# Editing an antibody interface against an ADP-ribosyl hydrolase

The starting design was an antibody Fv set against ADP-ribosyl-(dinitrogen reductase) hydrolase from a Halothiobacillaceae bacterium. All structures and binding effects described here were computed, not measured, and may be mistaken. Residues are numbered sequentially along each chain.

Target: MELLISQRIKEKLLAKTPPVHEDEIAQCFANRSGKFLIDLRAEHQTDPATRWFIAETNAGRQLKVIFVPTEDGIRIKSAYDPEPAAVRLYYDKAFN

Starting design: VH: QVQLQESGPGLVKPSETLSLTCAVSGYSVTSLGFVGWIRQPPGKGLEWIGSIDRNGRTNYNPSLKSRVTISVDTSKNQFSLKLSSVTAADTAVYYCAGGKYFLFSFKNWGQGTLVTVSS VL: QSVLTQPPSVSAAPGQKVTISCSGSSSNIGNNYVSWYQQLPGTAPKRLIYDSSKRESGIPDRFSGSKSGTSATLGITGLQTGDEADYYCGTSNVNEIIVFGGGTKLEIK

Backbone model:
């Protein structure tokens, strides 16, 4: 799995509290148990559509990961600790 | 450079299990993003059966999923299909194929093998 | 019963051009890349177009792909008798379920 992370996104991830590291994102993809969901927000319209999911790192940190799949790899748009409402939404929508 | 080749019995009796193997050469099977099986009944279109990714996650065609198992043998650089409880409707050319994860398409295809289900 | 709808056949003379349509929905084509496959008689499918509009290496530029909304189109210009084949579109949904169109037979007359 090849993660494509631009310099701008790398800086954004390291500015999170706590910082989000690239290996944590890779672990979330490997540990995924639910479906991907489509990001329906108008400012995130892409082709192919931007997707998101919630999964845990190997250390148990829960992250919301937002990405666009491409032939060359997975383009990361963002990753961060989700609000409890987003976790609830994910489990309501992504496990059926 | 990547080459895929199907093998297995060309004739299977109804109610038995269809079992096919795909040998991968030129690449490690774990270096492909995902691998899978597609079938084509004579004179008809392509039907995706299922796929398995490098993390072992499987996805199956909902119409077949109760009867399908796809697995990988990394020591032999192979992956396999088992389709249980076959009927004449399962007669088809079976292709193994591979692609990159999230591309939702298959770059590399085997030559296909005809499996006939006959009583 | 294909999820993606293609015309059963199209025909044209050598040197002409054709388009082959593939109609789906927001849950498949609308949210995902589309690929196109050529199947010459008696052979395995070969991917022509990936990522909706990119040609595989070695595919001449008279083959083109595009996508708009929930539909995709394969264009073939300068038709040659060797282009006579079945053509399939393919895509997926977000759950990695892969679907194909029913196929289109291209006849060169």
């Amino acid at each position: 799995m090849e993660l494509l992370i631009s310099q701008r996104i790398k800086e954004k991830l390291l500015a999170k509290t706590p910082p989000v590291h690239e290996d944590e994102i890779a672990q979330c993809f490997a540990n995924r148990s639910g479906k991907f969901l489509i990001d329906l927000r108008a400012e995130h319209q892409t082709d192919p559509a931007t997707r998101w999911f919630i999964a845990e790192t190997n250390a148990g940190r829960q992250l919301k990961v937002i990405f666009v799949p491409t032939e060359d790899g997975i383009r990361i748009k963002s990753a961060y600790d989700p609000e409890p409402a987003a976790v609830r939404l994910y489990y309501d929508k992504a496990f059926n | 450079q990547v080459q895929l080749q199907e093998s297995g019995p060309g004739l299977v009796k109804p109610s038995e299990t269809l079992s096919l193997t795909c040998a991968v050469s030129g690449y490690s099977v774990t270096s492909l993003g995902f691998v899978g099986w597609i079938r084509q009944p004579p004179g008809k279109g392509l039907e995706w059966i299922g796929s398995i990714d490098r993390n072992g996650r499987t996805n199956y065609n909902p119409s077949l999923k109760s009867r399908v198992t796809i697995s990988v043998d990394t020591s032999k650089n192979q992956f396999s299909l088992k389709l249980s409880s076959v009927t004449a409707a399962d007669t088809a050319v079976y292709y193994c194929a591979g692609g990159k994860y999230f591309l939702f398409s298959f770059k590399n295809w085997g030559q296909g093998t005809l499996v006939t289900v006959s009583s | 019963q294909s999820v993606l709808t293609q015309p059963p056949s199209v025909s044209a003379a050598p040197g002409q051009k054709v388009t082959i349509s593939c109609s789906g929905s927001s849950s498949n084509i609308g949210n995902n890349y589309v690929s196109w496959y050529q199947q010459l008689p008696g052979t395995a499918p070969k991917r022509l177009i990936y990522d909706s509009s990119k040609r595989e290496s070695g595919i001449p530029d008279r083959f083109s792909g595009s996508k708009s909304g929930t539909s995709a189109t394969l264009g073939i210009t300068g038709l040659q008798t060797g282009d006579e084949a079945d053509y399939y579109c393919g895509t997926s949904n977000v759950n990695e379920i892969i679907v194909f169109g029913g196929g289109t037979k291209l006849e060169i007359k």

Heavy-chain F102, in CDR-H3, rested on a hydrophobic patch formed by target F29, F36, P69 and I74. In CDR-L1, light-chain N31 and N32 hydrogen-bonded to target A49 and R51, respectively. Salt bridges joined light-chain R47 to target E71, light-chain K67 to target D47, and light-chain E96 to target R32. Each step was compared with the baseline, the best design up to that point.

## 1. Light-chain Y50D

Light-chain Y50, a framework residue, lay against target E71. Replacing it with aspartate was predicted to weaken binding, and the edit was dropped. The variant could not be placed reliably, but repulsion between the two carboxylates was a plausible cause.

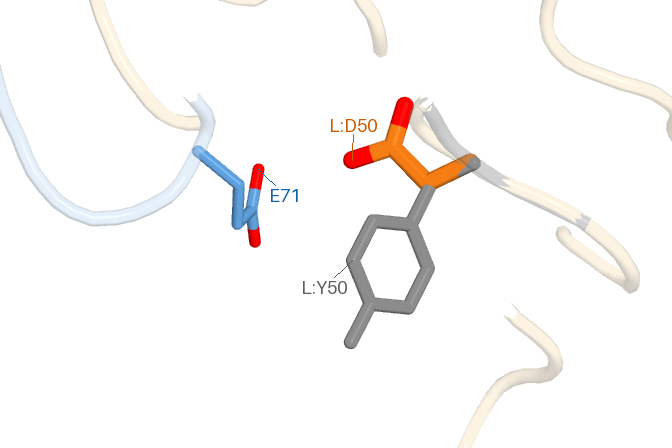
Light-chain Y50D near target E71, with the old side chain gray, the new one orange and target residues blue. Only one of the repeated predictions is pictured each time, with dashes for its possible hydrogen bonds; only those that persist from model to model count as bonds in the text.

## 2. Light-chain V94S

In CDR-L3, light-chain V94 leaned on target I38. Serine was predicted to strengthen binding and entered the baseline. It only grazed target F36 and I38, so added contact did not explain the gain.

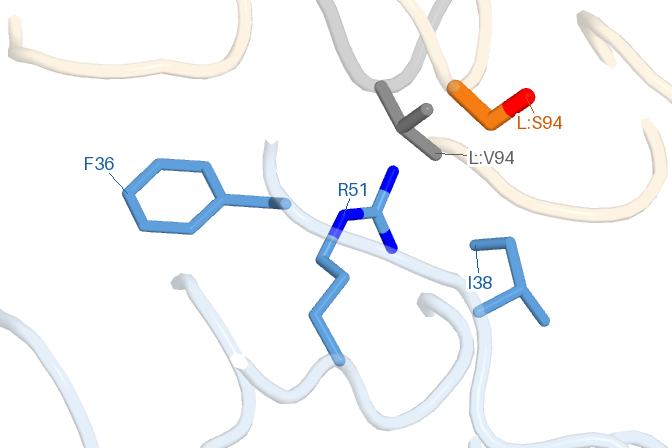
Light-chain V94S with target F36, I38 and R51.

## 3. Heavy-chain K100H

Heavy-chain K100, in CDR-H3, touched target E71. With histidine there, predicted binding weakened and the baseline stood. No dependable pose emerged; a rigid, mostly neutral ring may have fitted poorly beside the glutamate.

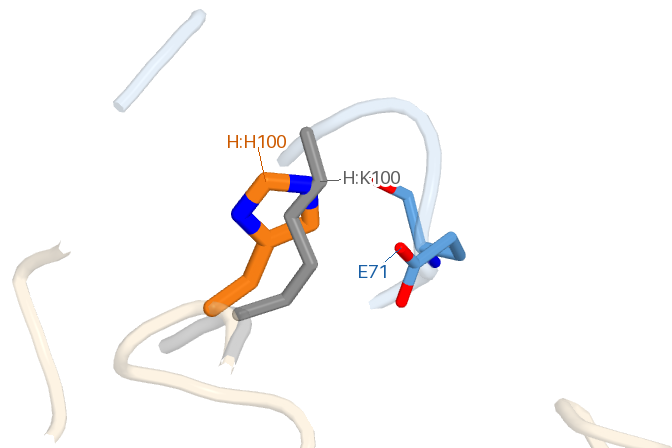
Heavy-chain K100H beside target E71.

## 4. Heavy-chain R57S and L103R, light-chain N31Y

Three edits came together. Heavy-chain R57, in CDR-H2, lay against target R32 and hydrogen-bonded to the backbone of R32 and S33, while heavy-chain L103 had no lasting contact. Light-chain N31 rested on target A49 and made backbone hydrogen bonds with A49 and R51.

The combination was predicted to weaken binding greatly and was discarded. Its placement was uncertain, and no single edit could be blamed.

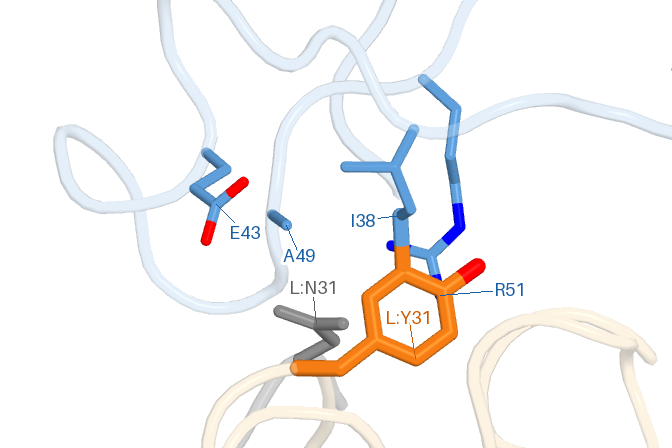
Light-chain N31Y among target I38, E43, A49 and R51.

## 5. Heavy-chain F102H

Heavy-chain F102 nestled among target F29, F36, F67, P69 and I74. Histidine was predicted to weaken binding, so phenylalanine stayed.

Of that patch, histidine retained only F36. Heavy-chain D53 gained a salt bridge to target R32 and heavy-chain N55 a hydrogen bond to the target F29 backbone, while heavy-chain Y101 lost its bond to R32. The new polar contacts apparently could not repay the lost hydrophobic packing.

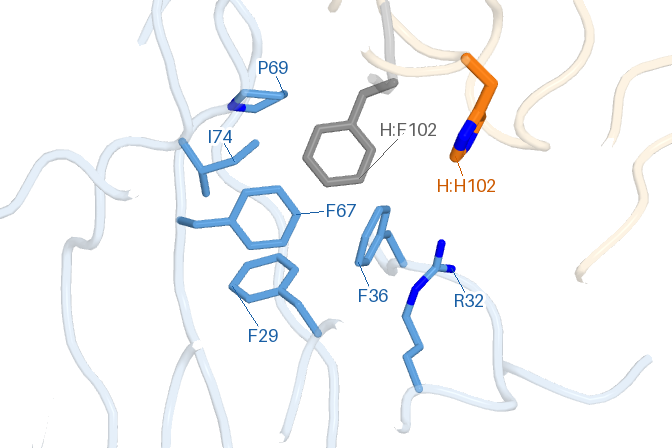
Heavy-chain F102H with target F29, F36, F67, P69 and I74.

## 6. Heavy-chain F102R

The same phenylalanine, on the same patch, was next changed to arginine. Predicted binding weakened sharply, and the edit was rejected. The pose was unresolved, but the likely cost was placing a charge against nonpolar side chains.

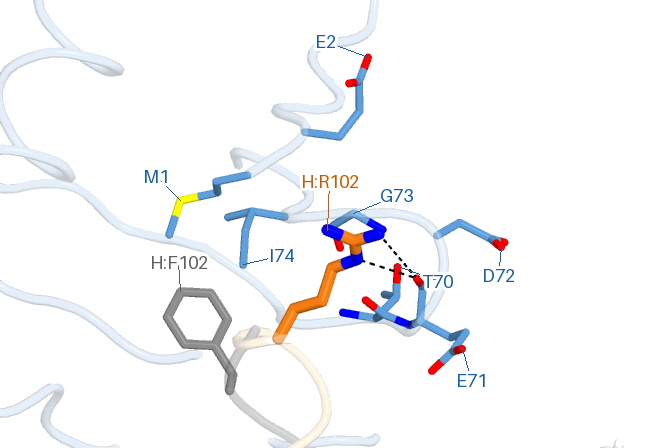
Heavy-chain F102R with target M1, E2 and T70 through I74.

## 7. Heavy-chain R57E

Heavy-chain R57 bonded to the backbone of target R32 and S33 despite lying near the positive charge of R32. Reversing its charge was predicted to weaken binding, leaving the baseline unchanged. No trustworthy pose was obtained. A glutamate side chain cannot donate hydrogen bonds as arginine does, which perhaps outweighed any relief of repulsion.

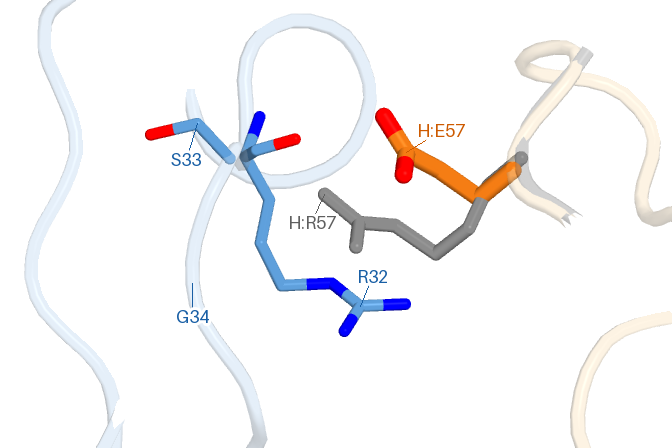
Heavy-chain R57E beside target R32, S33 and G34.

## 8. Light-chain N95E

Light-chain N95, in CDR-L3, only brushed target K35. Glutamate weakened predicted binding and was not kept. The nearby lysine might have offered a salt bridge, but without a reliable pose the result went unexplained.

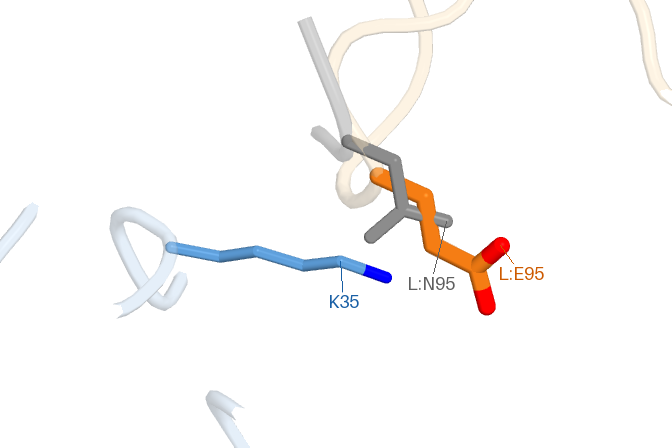
Light-chain N95E near target K35.

## 9. Light-chain Y33L

Light-chain Y33, in CDR-L1, lay against target loop residues D47 and P48. Leucine was predicted to strengthen binding greatly and was carried forward.

It contacted target P48 and T70. Elsewhere, heavy-chain Y101 lost contacts with target R32 and F36, and light-chain D51 came near the like-charged target D72. Those shifts offered no obvious benefit, suggesting that the smaller aliphatic side chain itself fitted better beside the proline.

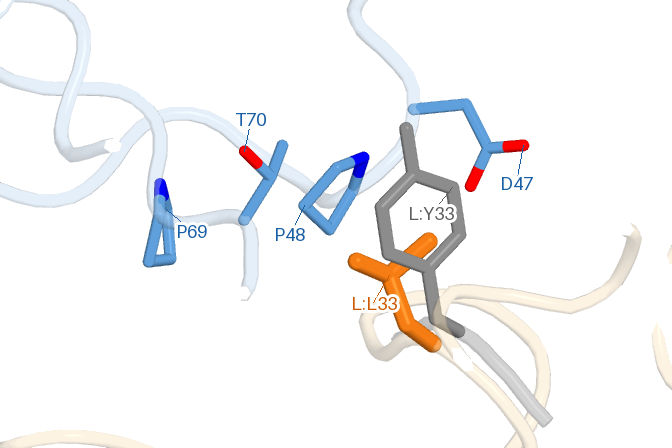
Light-chain Y33L with target D47, P48, P69 and T70.

## 10. Heavy-chain R54S

Heavy-chain R54, in CDR-H2, scarcely reached target M1. Serine left predicted binding essentially unchanged, and the baseline was retained. The new residue made no persistent contact, consistent with a peripheral position.

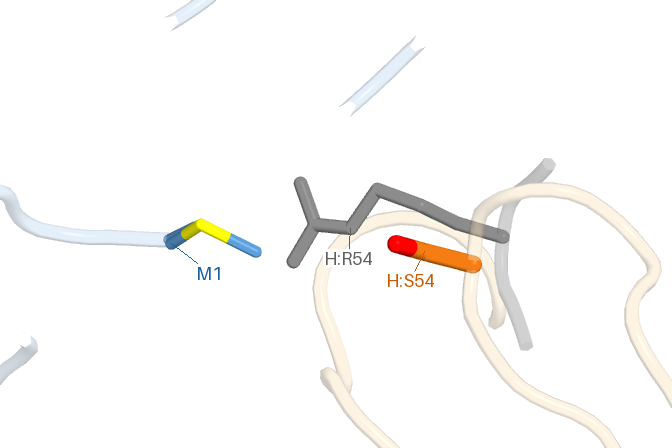
Heavy-chain R54S near target M1.

## 11. Light-chain N31F

Light-chain N31, which touched target A49 and made backbone hydrogen bonds with A49 and R51, was now edited alone. Phenylalanine was predicted to weaken binding severely and was discarded. Although the variant could not be positioned with confidence, a bulky ring may have obstructed the close backbone approach, as tyrosine might have in step 4.

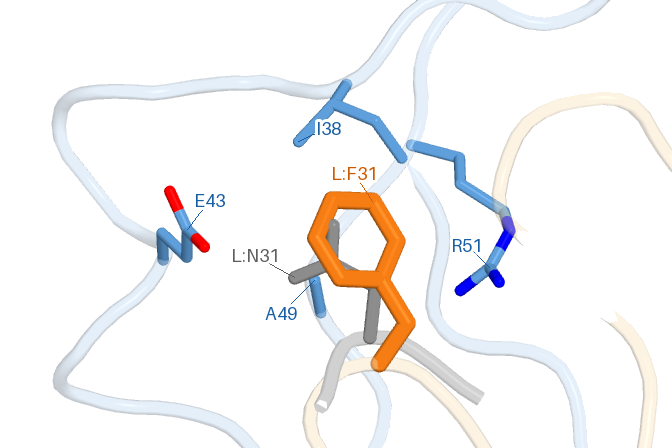
Light-chain N31F among target I38, E43, A49 and R51.

## 12. Light-chain Y50D

The first edit was repeated on the newer baseline, where light-chain Y50 still contacted target E71. This time the predicted weakening was large, and tyrosine again remained. The pose was once more uncertain, with repulsion from the acidic target E71 and D72 a likely cause.

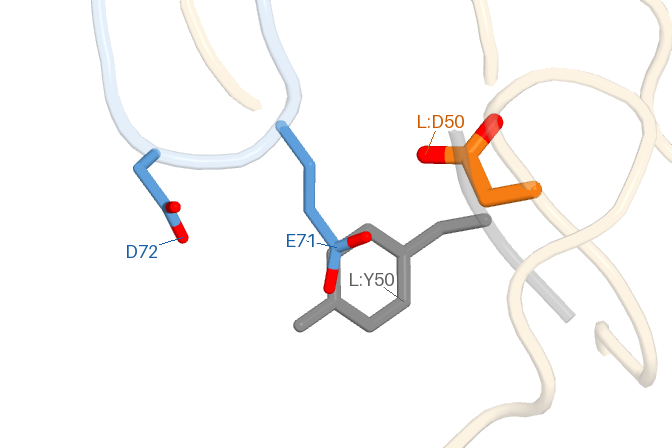
Light-chain Y50D with target E71 and D72.

## 13. Heavy-chain K100G, light-chain Y50K and E56P

Heavy-chain K100 and light-chain Y50 both rested against target E71, whereas light-chain E56, in CDR-L2, had no stable contact. Together, the three edits were predicted to strengthen binding, and all joined the baseline.

The glycine only skimmed target E71, the lysine lightly touched E71 and D72, and the proline remained out of steady contact. Heavy-chain Y101 gained a backbone-to-backbone hydrogen bond with target E71, while heavy-chain F102 and F104 gained packing against target R51 and P48, respectively. Light-chain L33 lost contact with target T70, and light-chain D51 lost its packing and hydrogen bond with E71. Glycine may have let CDR-H3 settle closer, and lysine may have suited the acidic surroundings, but no edit was tested alone.

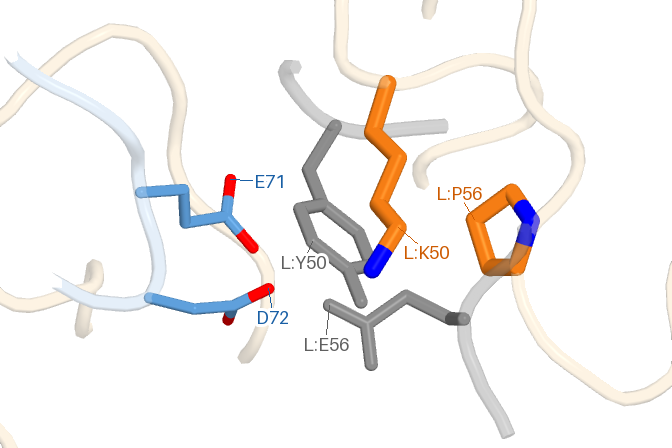
Light-chain Y50K and E56P with target E71 and D72.

## 14. Light-chain N32I

Light-chain N32 hydrogen-bonded to target R51. A large weakening of binding was predicted for isoleucine, which was rejected.

The new side chain lost that bond and merely grazed target I38 and P48. Heavy-chain Y101 exchanged its contact with target E2 and its backbone bond with E71 for packing against M1, F36 and I74, and heavy-chain R57 lost its packing against target R32. Removing a polar anchor seemed to unsettle the wider interface.

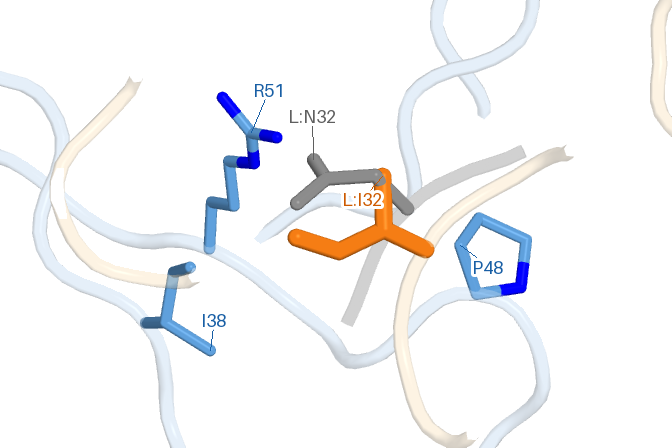
Light-chain N32I with target I38, P48 and R51.

## 15. Light-chain L33R

Light-chain L33 now lay against target D47 and P48. Arginine was predicted to weaken binding, so leucine stayed.

The arginine kept contact with P48 and formed both a salt bridge with D47 and a hydrogen bond to its backbone. However, heavy-chain F102 lost contact with target I74, and light-chain N31 lost its backbone bond to target R51. The local gains probably came at the expense of the overall fit.

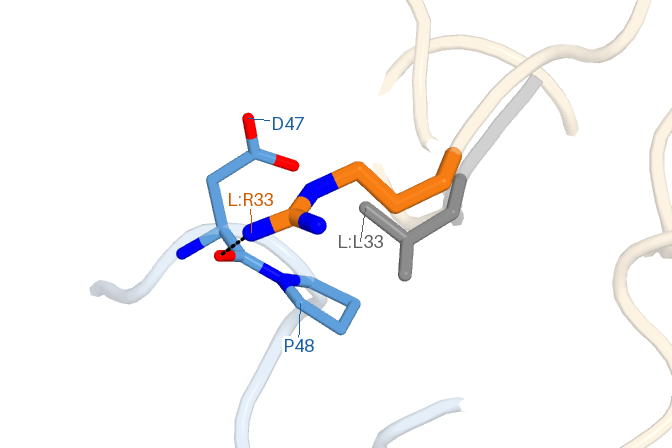
Light-chain L33R beside target D47 and P48.

## The resulting design and what the target favored

The best design was that of step 13, carrying heavy-chain K100G and light-chain Y33L, Y50K, E56P and V94S. It was predicted to bind far more strongly than the start, with a confidently modelled interface.

Final design: VH: QVQLQESGPGLVKPSETLSLTCAVSGYSVTSLGFVGWIRQPPGKGLEWIGSIDRNGRTNYNPSLKSRVTISVDTSKNQFSLKLSSVTAADTAVYYCAGGGYFLFSFKNWGQGTLVTVSS VL: QSVLTQPPSVSAAPGQKVTISCSGSSSNIGNNLVSWYQQLPGTAPKRLIKDSSKRPSGIPDRFSGSKSGTSATLGITGLQTGDEADYYCGTSNSNEIIVFGGGTKLEIK

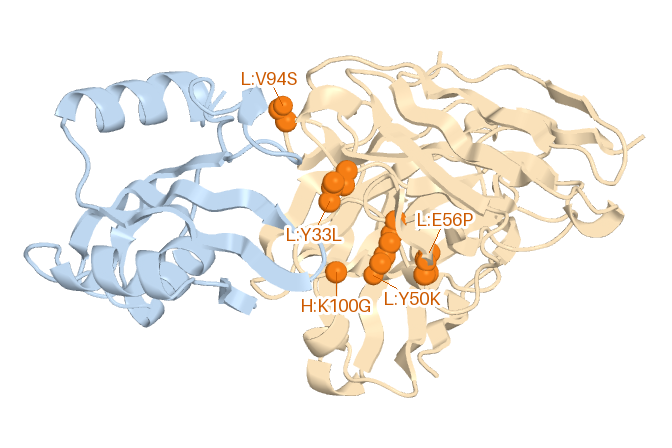
The final complex, with the target pale blue, the binder pale orange and side chains differing from the start as orange spheres.

The predictions favored an interface carried by phenylalanine at heavy-chain 102, on the hydrophobic patch around target F36, and asparagines at light-chain 31 and 32, hydrogen-bonded to target A49 and R51. Around these, they preferred a compact aliphatic leucine at light-chain 33, a small polar serine at light-chain 94, and arginine over glutamate at heavy-chain 57. Glycine at heavy-chain 100, lysine at light-chain 50 and proline at light-chain 56 were supported only as a set.

They disfavored polar or charged replacements at heavy-chain 102, an aromatic ring at light-chain 31, isoleucine at light-chain 32, histidine at heavy-chain 100, and acidic residues at light-chain 50 or 95. New salt bridges did not improve predicted binding when packing on the hydrophobic patch was lost along with them.